Minibinder variants against a Streptomyces DUF1963 domain-containing protein

The target was a DUF1963 domain-containing protein from Streptomyces.

Target sequence: MNRTAWEEASLRLLDDVYAFAATGPSAHPDWRDDVLAVMNHEVDDPRGWNVLDWETDKEERTTAGPSFPFHPPSREILDERLFPVTPETAERLLVTMTYDWGSVPQDEEAAAGANADARTLLSRYGEQISCYSNITRARATPSPDLTDGVDGWVSLTQYDGDFGFVVVSPEEVGVFWSFNPI

Starting binder sequence: MGFEEIKEEALRKLEKKLKERGVSPEDREKAFKAVEKAFDILEERGEKWIEKQVEEGKMTEEEAREIAEVWVEKKLEKQVRKVLNIIFKRKQ

Structure prediction before any mutation:
Amino acid sequence: MNRTAWEEASLRLLDDVYAFAATGPSAHPDWRDDVLAVMNHEVDDPRGWNVLDWETDKEERTTAGPSFPFHPPSREILDERLFPVTPETAERLLVTMTYDWGSVPQDEEAAAGANADARTLLSRYGEQISCYSNITRARATPSPDLTDGVDGWVSLTQYDGDFGFVVVSPEEVGVFWSFNPI
Amino acid sequence: MGFEEIKEEALRKLEKKLKERGVSPEDREKAFKAVEKAFDILEERGEKWIEKQVEEGKMTEEEAREIAEVWVEKKLEKQVRKVLNIIFKRKQ
Repeated sequence: MNRTAWEEASLRLLDDVYAFAATGPSAHPDWRDDVLAVMNHEVDDPRGWNVLDWETDKEERTTAGPSFPFHPPSREILDERLFPVTPETAERLLVTMTYDWGSVPQDEEAAAGANADARTLLSRYGEQISCYSNITRARATPSPDLTDGVDGWVSLTQYDGDFGFVVVSPEEVGVFWSFNPI
Repeated sequence: MGFEEIKEEALRKLEKKLKERGVSPEDREKAFKAVEKAFDILEERGEKWIEKQVEEGKMTEEEAREIAEVWVEKKLEKQVRKVLNIIFKRKQ
């Protein structure tokens, strides 16, 4: 996976002031501990690639706490609020983030760039991945219908609304989140 | 237009749409704060980018500012649309 291609894809998809994207090592037996380390800003990207972690957000942590924008997470919170989704659903969630949480164009050509970028982002983690999301439709199925975008979530951040997913692979975990400050 | 004028136009458009949809004064206040925070972030990034272009001799401040203002305007309009979309879904 090429660093420049991955970083450019992430900036195109999550080019939003209310976004978080970071990757950490898979260093614990339980993947939830690896995700916690990323959310708590305790680890760096194992490849040294850029993350979406804005300087303004770093300043907020001095006031709001080290987990900002996330509420202080725990294994229990992750277990309660993250639901399995297919990798294809995770790709769709990434695309939905760039369409302001709403409907993605049904015309394949209109969405082709965003779809390609989402595949590029997930390809970093290889083929042996498990994905988990906080969207409420994932409680019933790992392949929810996202035609009309995302309309429900179990919040994990200090913002009024948020959705995202984590991707777990043998070597790395990724955390991808979109927020709305209202 | 300048950064402050871009902010004011975005907030005016936001207020109009929120009132047309009957959004409460309390929820309108939250929406304004969200767009204002987004503007503050975008303005800061725009100003840093302008400074870097001038420092590196790539263009004049006026040229860089025009580019940054277009960029901030487009991104702020996207944030307004996002805020409206989420309020509609959440308040139904």

All structures, and all verdicts on whether a mutation strengthened, weakened or maintained binding, were computed rather than measured.

(1) The binder mutations p.Arg45Ile in helix 2 and p.Asn85Lys in helix 3 together ranked lower than the starting design, which remained the incumbent. Neither binder could be placed reliably on the target, so no contact explained the loss.

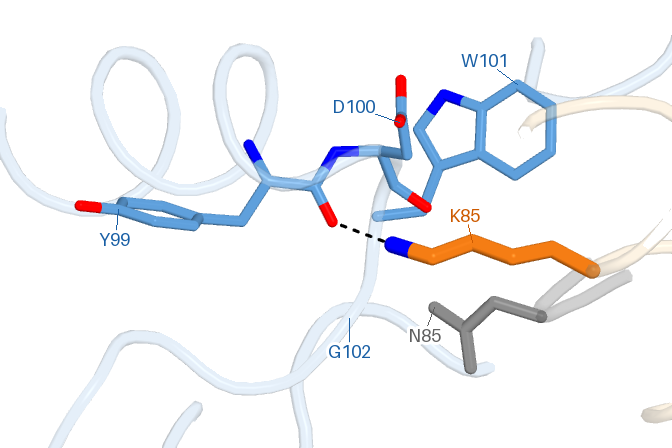
Binder p.Asn85Lys near target Asp100 and Trp101, with the old side chain gray, the new one orange and target residues blue. Here and below, any dashes link polar atoms that lie close in one sampled model; a bond that most other predictions lack is treated as absent in the text.

(2) Combining p.Lys30Gln in helix 2 with p.Arg81Phe in helix 3 gave a predicted loss. Both removed positive charge, but with the binding mode still unresolved, the cause was unclear.

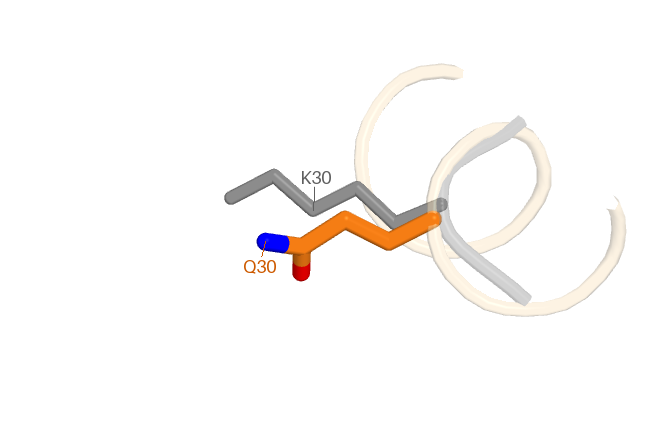
Binder p.Lys30Gln, with the old binder overlaid on the new pose.

(3) With p.Arg45Lys in helix 2 and p.Arg90His in the C-terminal loop, predicted affinity was essentially unchanged. The placement stayed uncertain, and the starting design was kept.

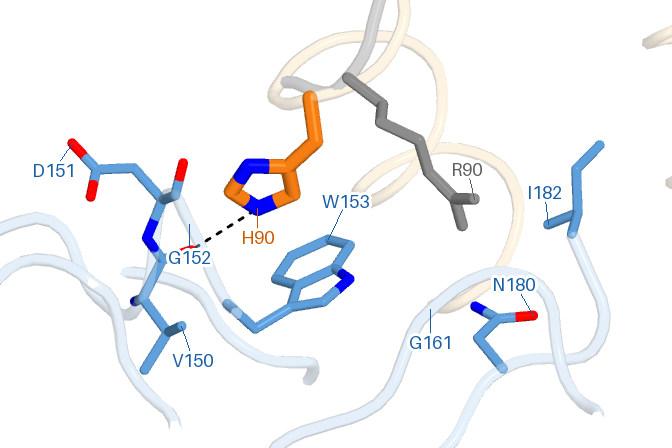
Binder p.Arg90His near target Asp151, Trp153 and Asn180.

(4) The helix 3 mutation p.Lys78Val was inferior by the score. Valine is uncharged and suits helices less well than lysine, but there was no dependable model of the complex to show whether either property mattered.

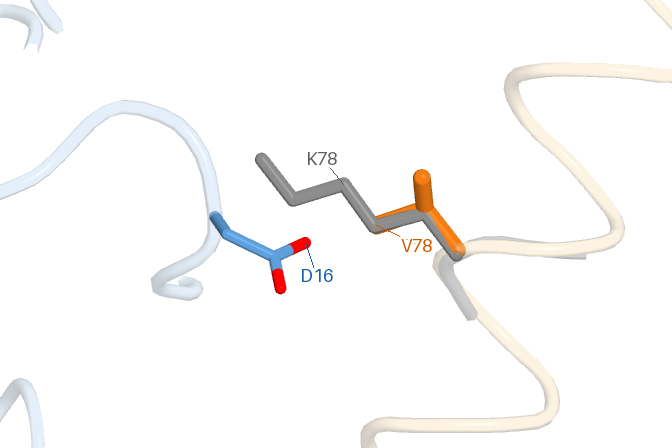
Binder p.Lys78Val near target Asp16, with the old binder overlaid on the new pose.

(5) In helix 2, p.Ile41His ranked about level with the incumbent. A defined binding mode emerged, with binder His41 against target Val17, Trp54 and Thr56 and hydrogen-bonded to the threonine. This brought no clear advantage, and the mutation was dropped.

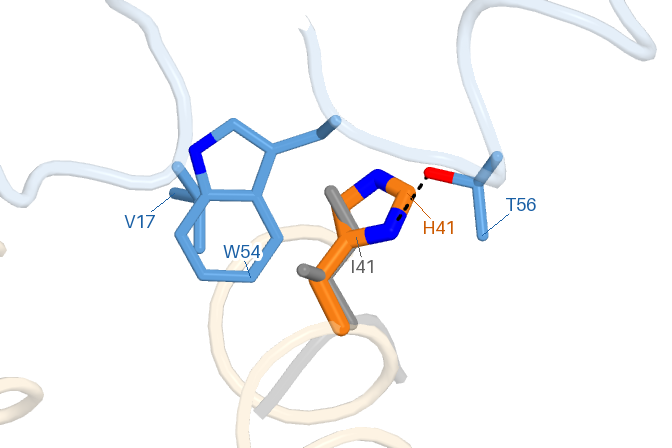
Binder p.Ile41His beside target Val17, Trp54 and Thr56.

(6) Together, p.Ala38His in helix 2 and p.Lys78Arg in helix 3 ranked higher, and the variant became the incumbent. Unlike the start, it had a well-defined interface. Binder His38 rested against target Val17 and Tyr18, while binder Arg78 formed a salt bridge with target Asp100 and a hydrogen bond to the backbone of target Thr98. A ring plausibly covered the hydrophobic patch better than alanine, and arginine's broad charged group can reach a carboxylate and a backbone at once. Neither mutation was tested alone.

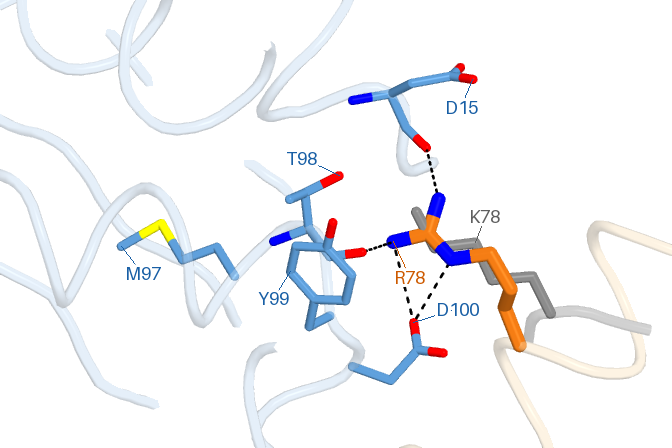
Binder p.Lys78Arg beside target Thr98 and Asp100.

(7) A variant carrying p.His38Met, p.Arg78His and, also in helix 3, p.Ile86Thr left predicted affinity about the same and was not kept. Binder Met38 still covered target Val17 and Tyr18, and binder His78 held target Asp100 by a hydrogen bond instead of a salt bridge. Binder Thr86 gave up isoleucine's contacts with target Trp101 and Gly161 but hydrogen-bonded to target Asn180. New bonds from binder Lys82 to target Phe179 and Asn180 may have helped offset the losses.

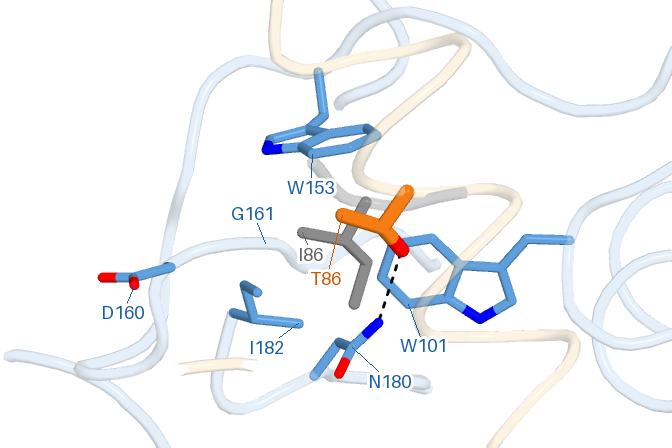
Binder p.Ile86Thr among target Trp101, Trp153, Asn180 and Ile182.

(8) On its own, p.Ile86Ser was roughly equivalent by the score, and the incumbent stood. Binder Ile86 had nestled among target Trp101, Trp153, Gly161, Asn180 and Ile182, whereas the serine bonded to the backbone of target Ala110. The binder had docked differently, so the tie did not show that serine suited the original site.

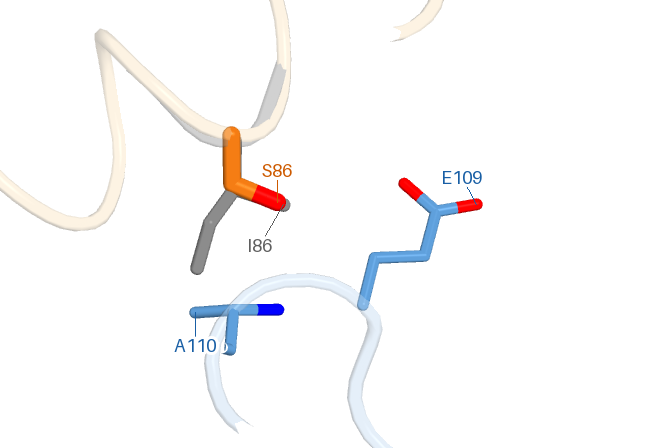
Binder p.Ile86Ser near target Glu109 and Ala110, with the old binder overlaid on the new pose.

(9) Introducing p.Ala34Asn in helix 2 with p.Lys82Val and p.Asn85Gln in helix 3 caused a large predicted loss. In the incumbent, binder Lys82 paired with target Asp16 and lay against target Asp100 and Trp101. Binder Asn85 bonded to the backbone of that Asp100, and binder Ala34 grazed the target's C-terminus. The variant had no reliable placement. Losing the lysine's salt bridge was a plausible cause, although it was not isolated.

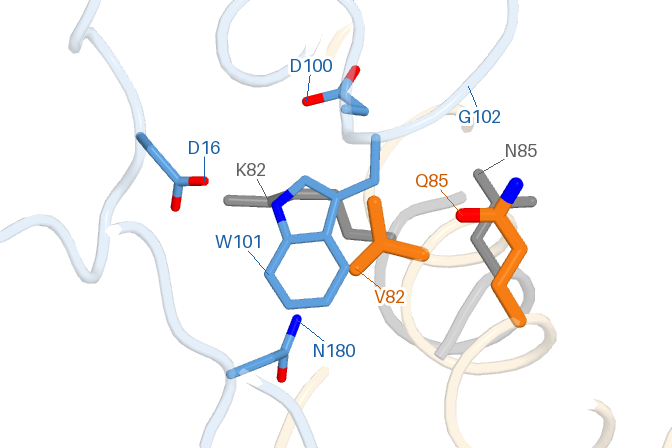
Binder p.Lys82Val and p.Asn85Gln near target Asp16, Asp100 and Trp101.

(10) Predicted affinity was lower with p.Lys89Gln, at the end of helix 3. The lysine had hydrogen-bonded to the backbone of target Asp148 and lain along target Asp151 and Trp153. With glutamine the binding mode became uncertain, leaving no new contacts to compare.

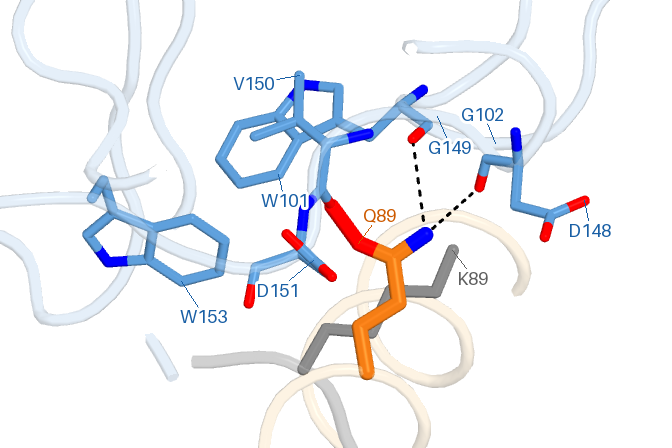
Binder p.Lys89Gln near target Asp148, Asp151 and Trp153.

(11) At the same position, p.Lys89Arg ranked about even and was not adopted. Arginine bonded to the target backbone at Val150 as well as Asp148 and stayed against target Trp153, but no longer leaned on target Asp151. These differences may have balanced out.

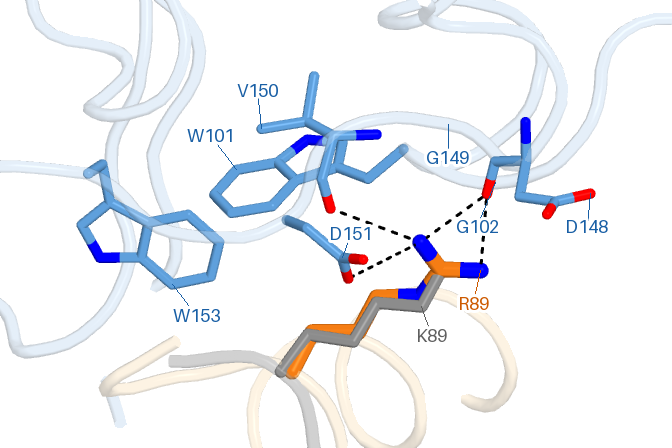
Binder p.Lys89Arg near target Asp148, Val150 and Trp153.

(12) The pair p.His38Tyr and p.Ile86Val was predicted to destabilize the complex. No trustworthy arrangement remained. Tyrosine may have fitted poorly against target Val17 and Tyr18, or valine may have underfilled the site at target Trp101 and Ile182. Size alone was a weak explanation at binder position 86, since variants with threonine or serine there had tied.

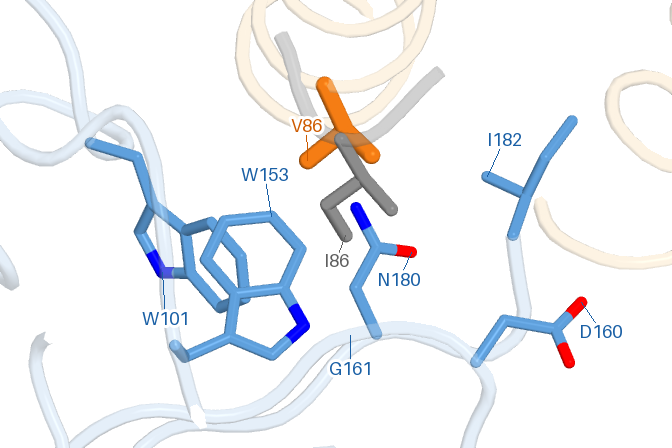
Binder p.Ile86Val among target Trp101, Trp153 and Ile182.

(13) The mutation p.Lys89Asn produced a predicted gain and joined the incumbent. Asparagine kept the contacts with target Asp148 and Asp151, left target Trp153 and added a hydrogen bond to the backbone of target Val150. Binder Lys82 and Asn85 gained contact with target Asn180 and Gly102, respectively, while binder Ile86 lost target Gly161. Arginine had made the same backbone bonds without benefit and glutamine had ranked lower, so the shorter amide may have let the helix settle more favorably.

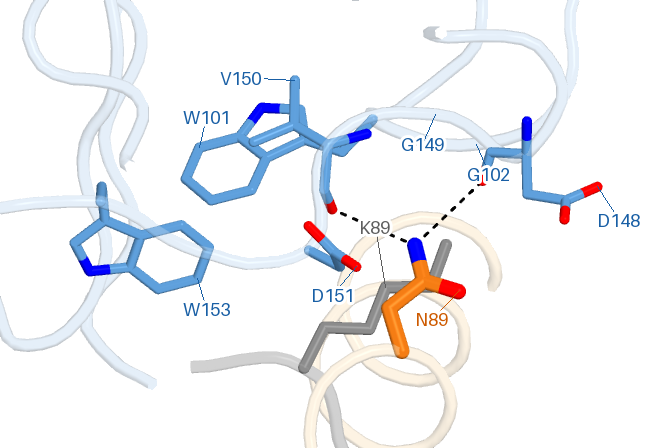
Binder p.Lys89Asn near target Asp148, Val150 and Asp151.

(14) Changing helix 2 with p.Lys30Arg, p.Phe32Val and p.Lys37Met made predicted affinity far lower. The variant could not be positioned with confidence. Binder Lys30 had touched target Ile182, and binder Lys37 had formed a salt bridge with target Glu60 that methionine cannot make. Binder Phe32 had no lasting target contact but may have supported the fold. These effects could not be separated.

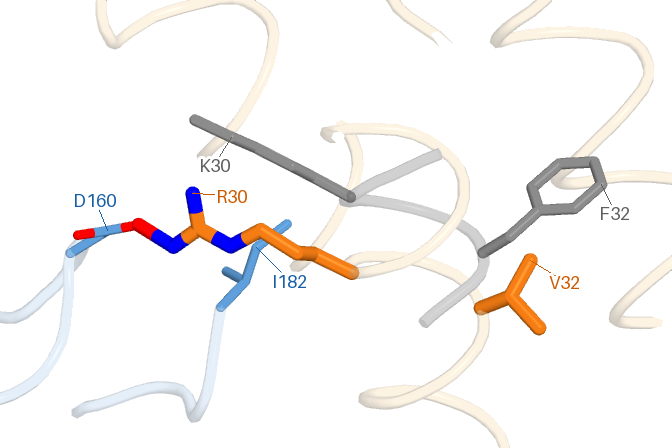
Binder p.Lys30Arg and p.Phe32Val with target Asp160 and Ile182.

(15) The variant with p.Trp71Asp in helix 3 and p.Gln92Asn at the C-terminus ranked lower. Binder position 71 had no consistent target contact before or after, and position 92 lost only a glancing touch on target Asp151. Elsewhere, binder Lys30 gained a salt bridge with target Asp160, while binder Ala34, Lys75 and Asn85 lost contacts with target Ile182, Asp15 and Gly102, respectively. Replacing a large aromatic residue with an acid may have shifted the binder's helices.

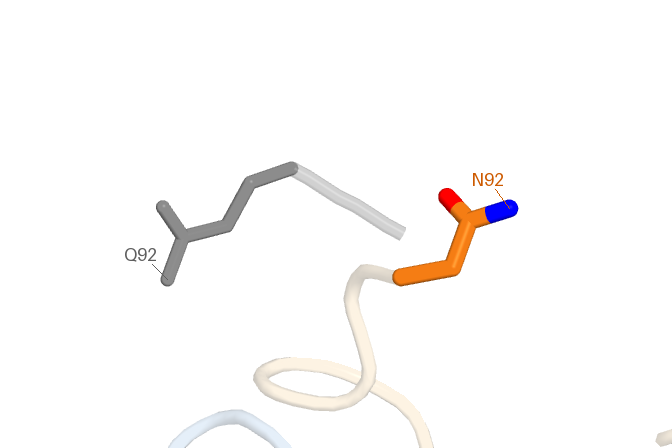
Binder p.Gln92Asn, with the old binder overlaid on the new pose.

(16) A combination of p.Arg45Leu in helix 2, p.Lys74Tyr in helix 3 and p.Gln92Asn was superior by the score, and all were carried forward. The contacts did not explain this. Binder Arg45 had only skimmed the target, neither Leu45 nor Tyr74 engaged it steadily, and binder Asn92 merely brushed target Asp151, Gly152 and Trp153. An effect on the binder's own fold was possible.

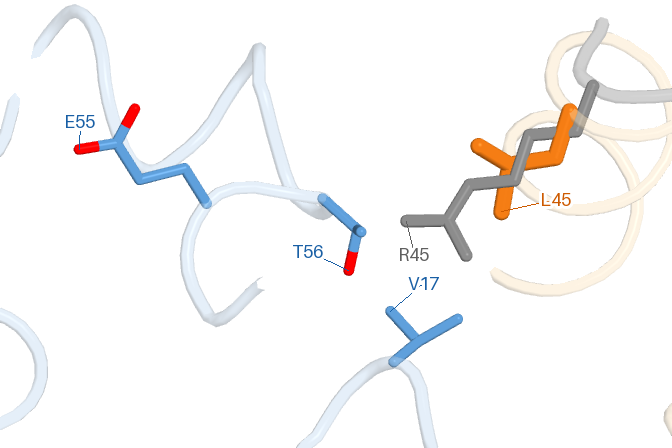
Binder p.Arg45Leu near target Val17, Glu55 and Thr56.

(17) Pairing p.Ala34Ser with p.Lys75Arg in helix 3 resulted in a predicted loss. Binder Ser34, like alanine, made only faint contact with the target's C-terminus. Binder Arg75 kept lysine's hydrogen bond to the backbone of target Asp15 and added a salt bridge to its side chain, so the contacts offered no reason for the decline.

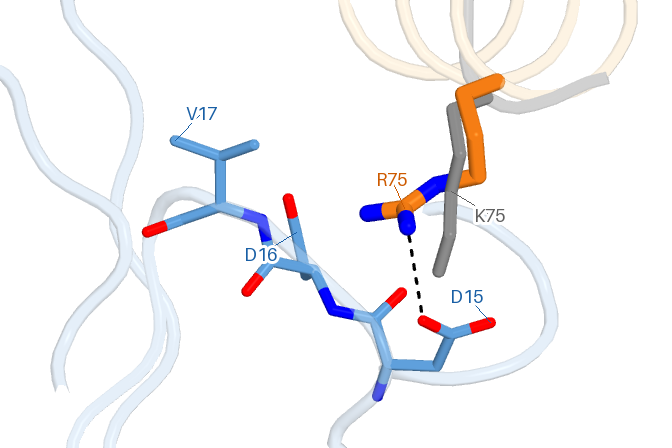
Binder p.Lys75Arg near target Asp15, Asp16 and Val17.

(18) When p.Ala34Ser came instead with p.Gln79Asn in helix 3, predicted affinity hardly moved, and the incumbent stayed. Binder Asn79 preserved glutamine's hydrogen bond to target Asn180. Binder Ser34 and Lys82 also bonded to that residue, and the serine reached the backbone of target Pro181. The tie hinted, without proof, that p.Lys75Arg had been the liability in variant 17.

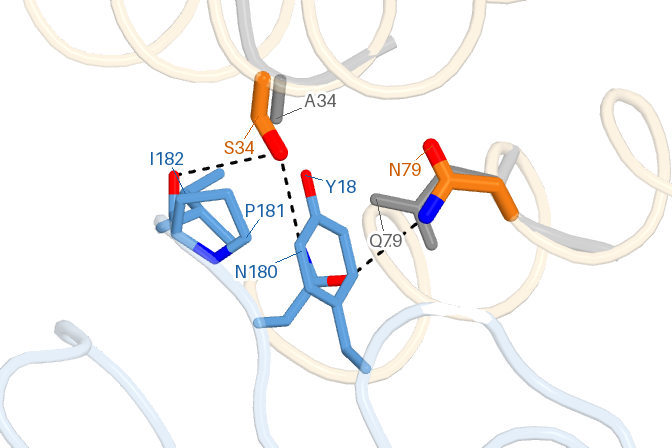
Binder p.Ala34Ser and p.Gln79Asn near target Tyr18, Asn180 and Pro181.

The best design was variant 16, carrying p.Ala38His, p.Arg45Leu, p.Lys74Tyr, p.Lys78Arg, p.Lys89Asn and p.Gln92Asn. It ranked far higher than the start and had a confidently predicted interface.

Final binder sequence: MGFEEIKEEALRKLEKKLKERGVSPEDREKAFKAVEKHFDILEELGEKWIEKQVEEGKMTEEEAREIAEVWVEYKLERQVRKVLNIIFNRKN

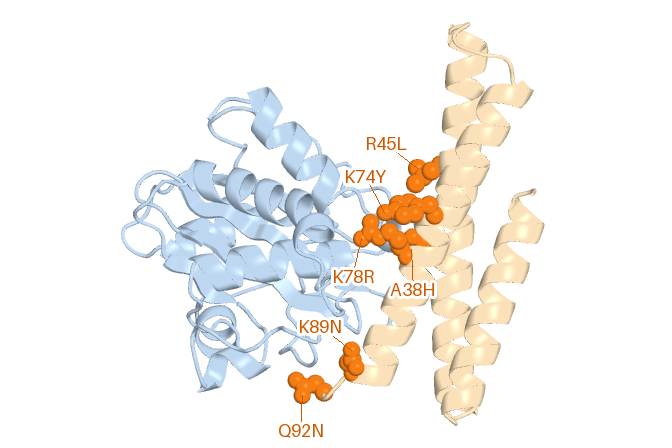
The final complex, with the target pale blue, the binder pale orange and side chains that differ from the start as orange spheres.

The predictions favored a binder that met this target's acidic residues with long, positive side chains. Binder Arg78 and Arg81 paired with target Asp100, binder Lys82 with target Asp16, binder Lys37 with target Asp57 and Glu60, and binder Lys91 with target Asp151. Nonpolar patches called for a ring or an aliphatic group: binder His38 at target Val17 and Tyr18, binder Ile41 at target Val17, and binder Val83, Ile86 and Ile87 around target Ile182, with position 86 also reaching target Trp101.

The favored design also had hydrogen-bonding side chains at binder Lys75, Gln79 and Asn85, facing target Asp15, Asn180 and Asp100. Asparagine was preferred at binder position 89, although it was not among the final model's main contacts. The predictions argued against glutamine there, and most strongly against the combinations that removed binder Lys37 or Lys82. Binder Lys48 and Lys91 remained near like charges on target Lys58 and Arg137, at an untested cost. An added hydrogen bond or salt bridge was not, by itself, a dependable sign of higher predicted affinity.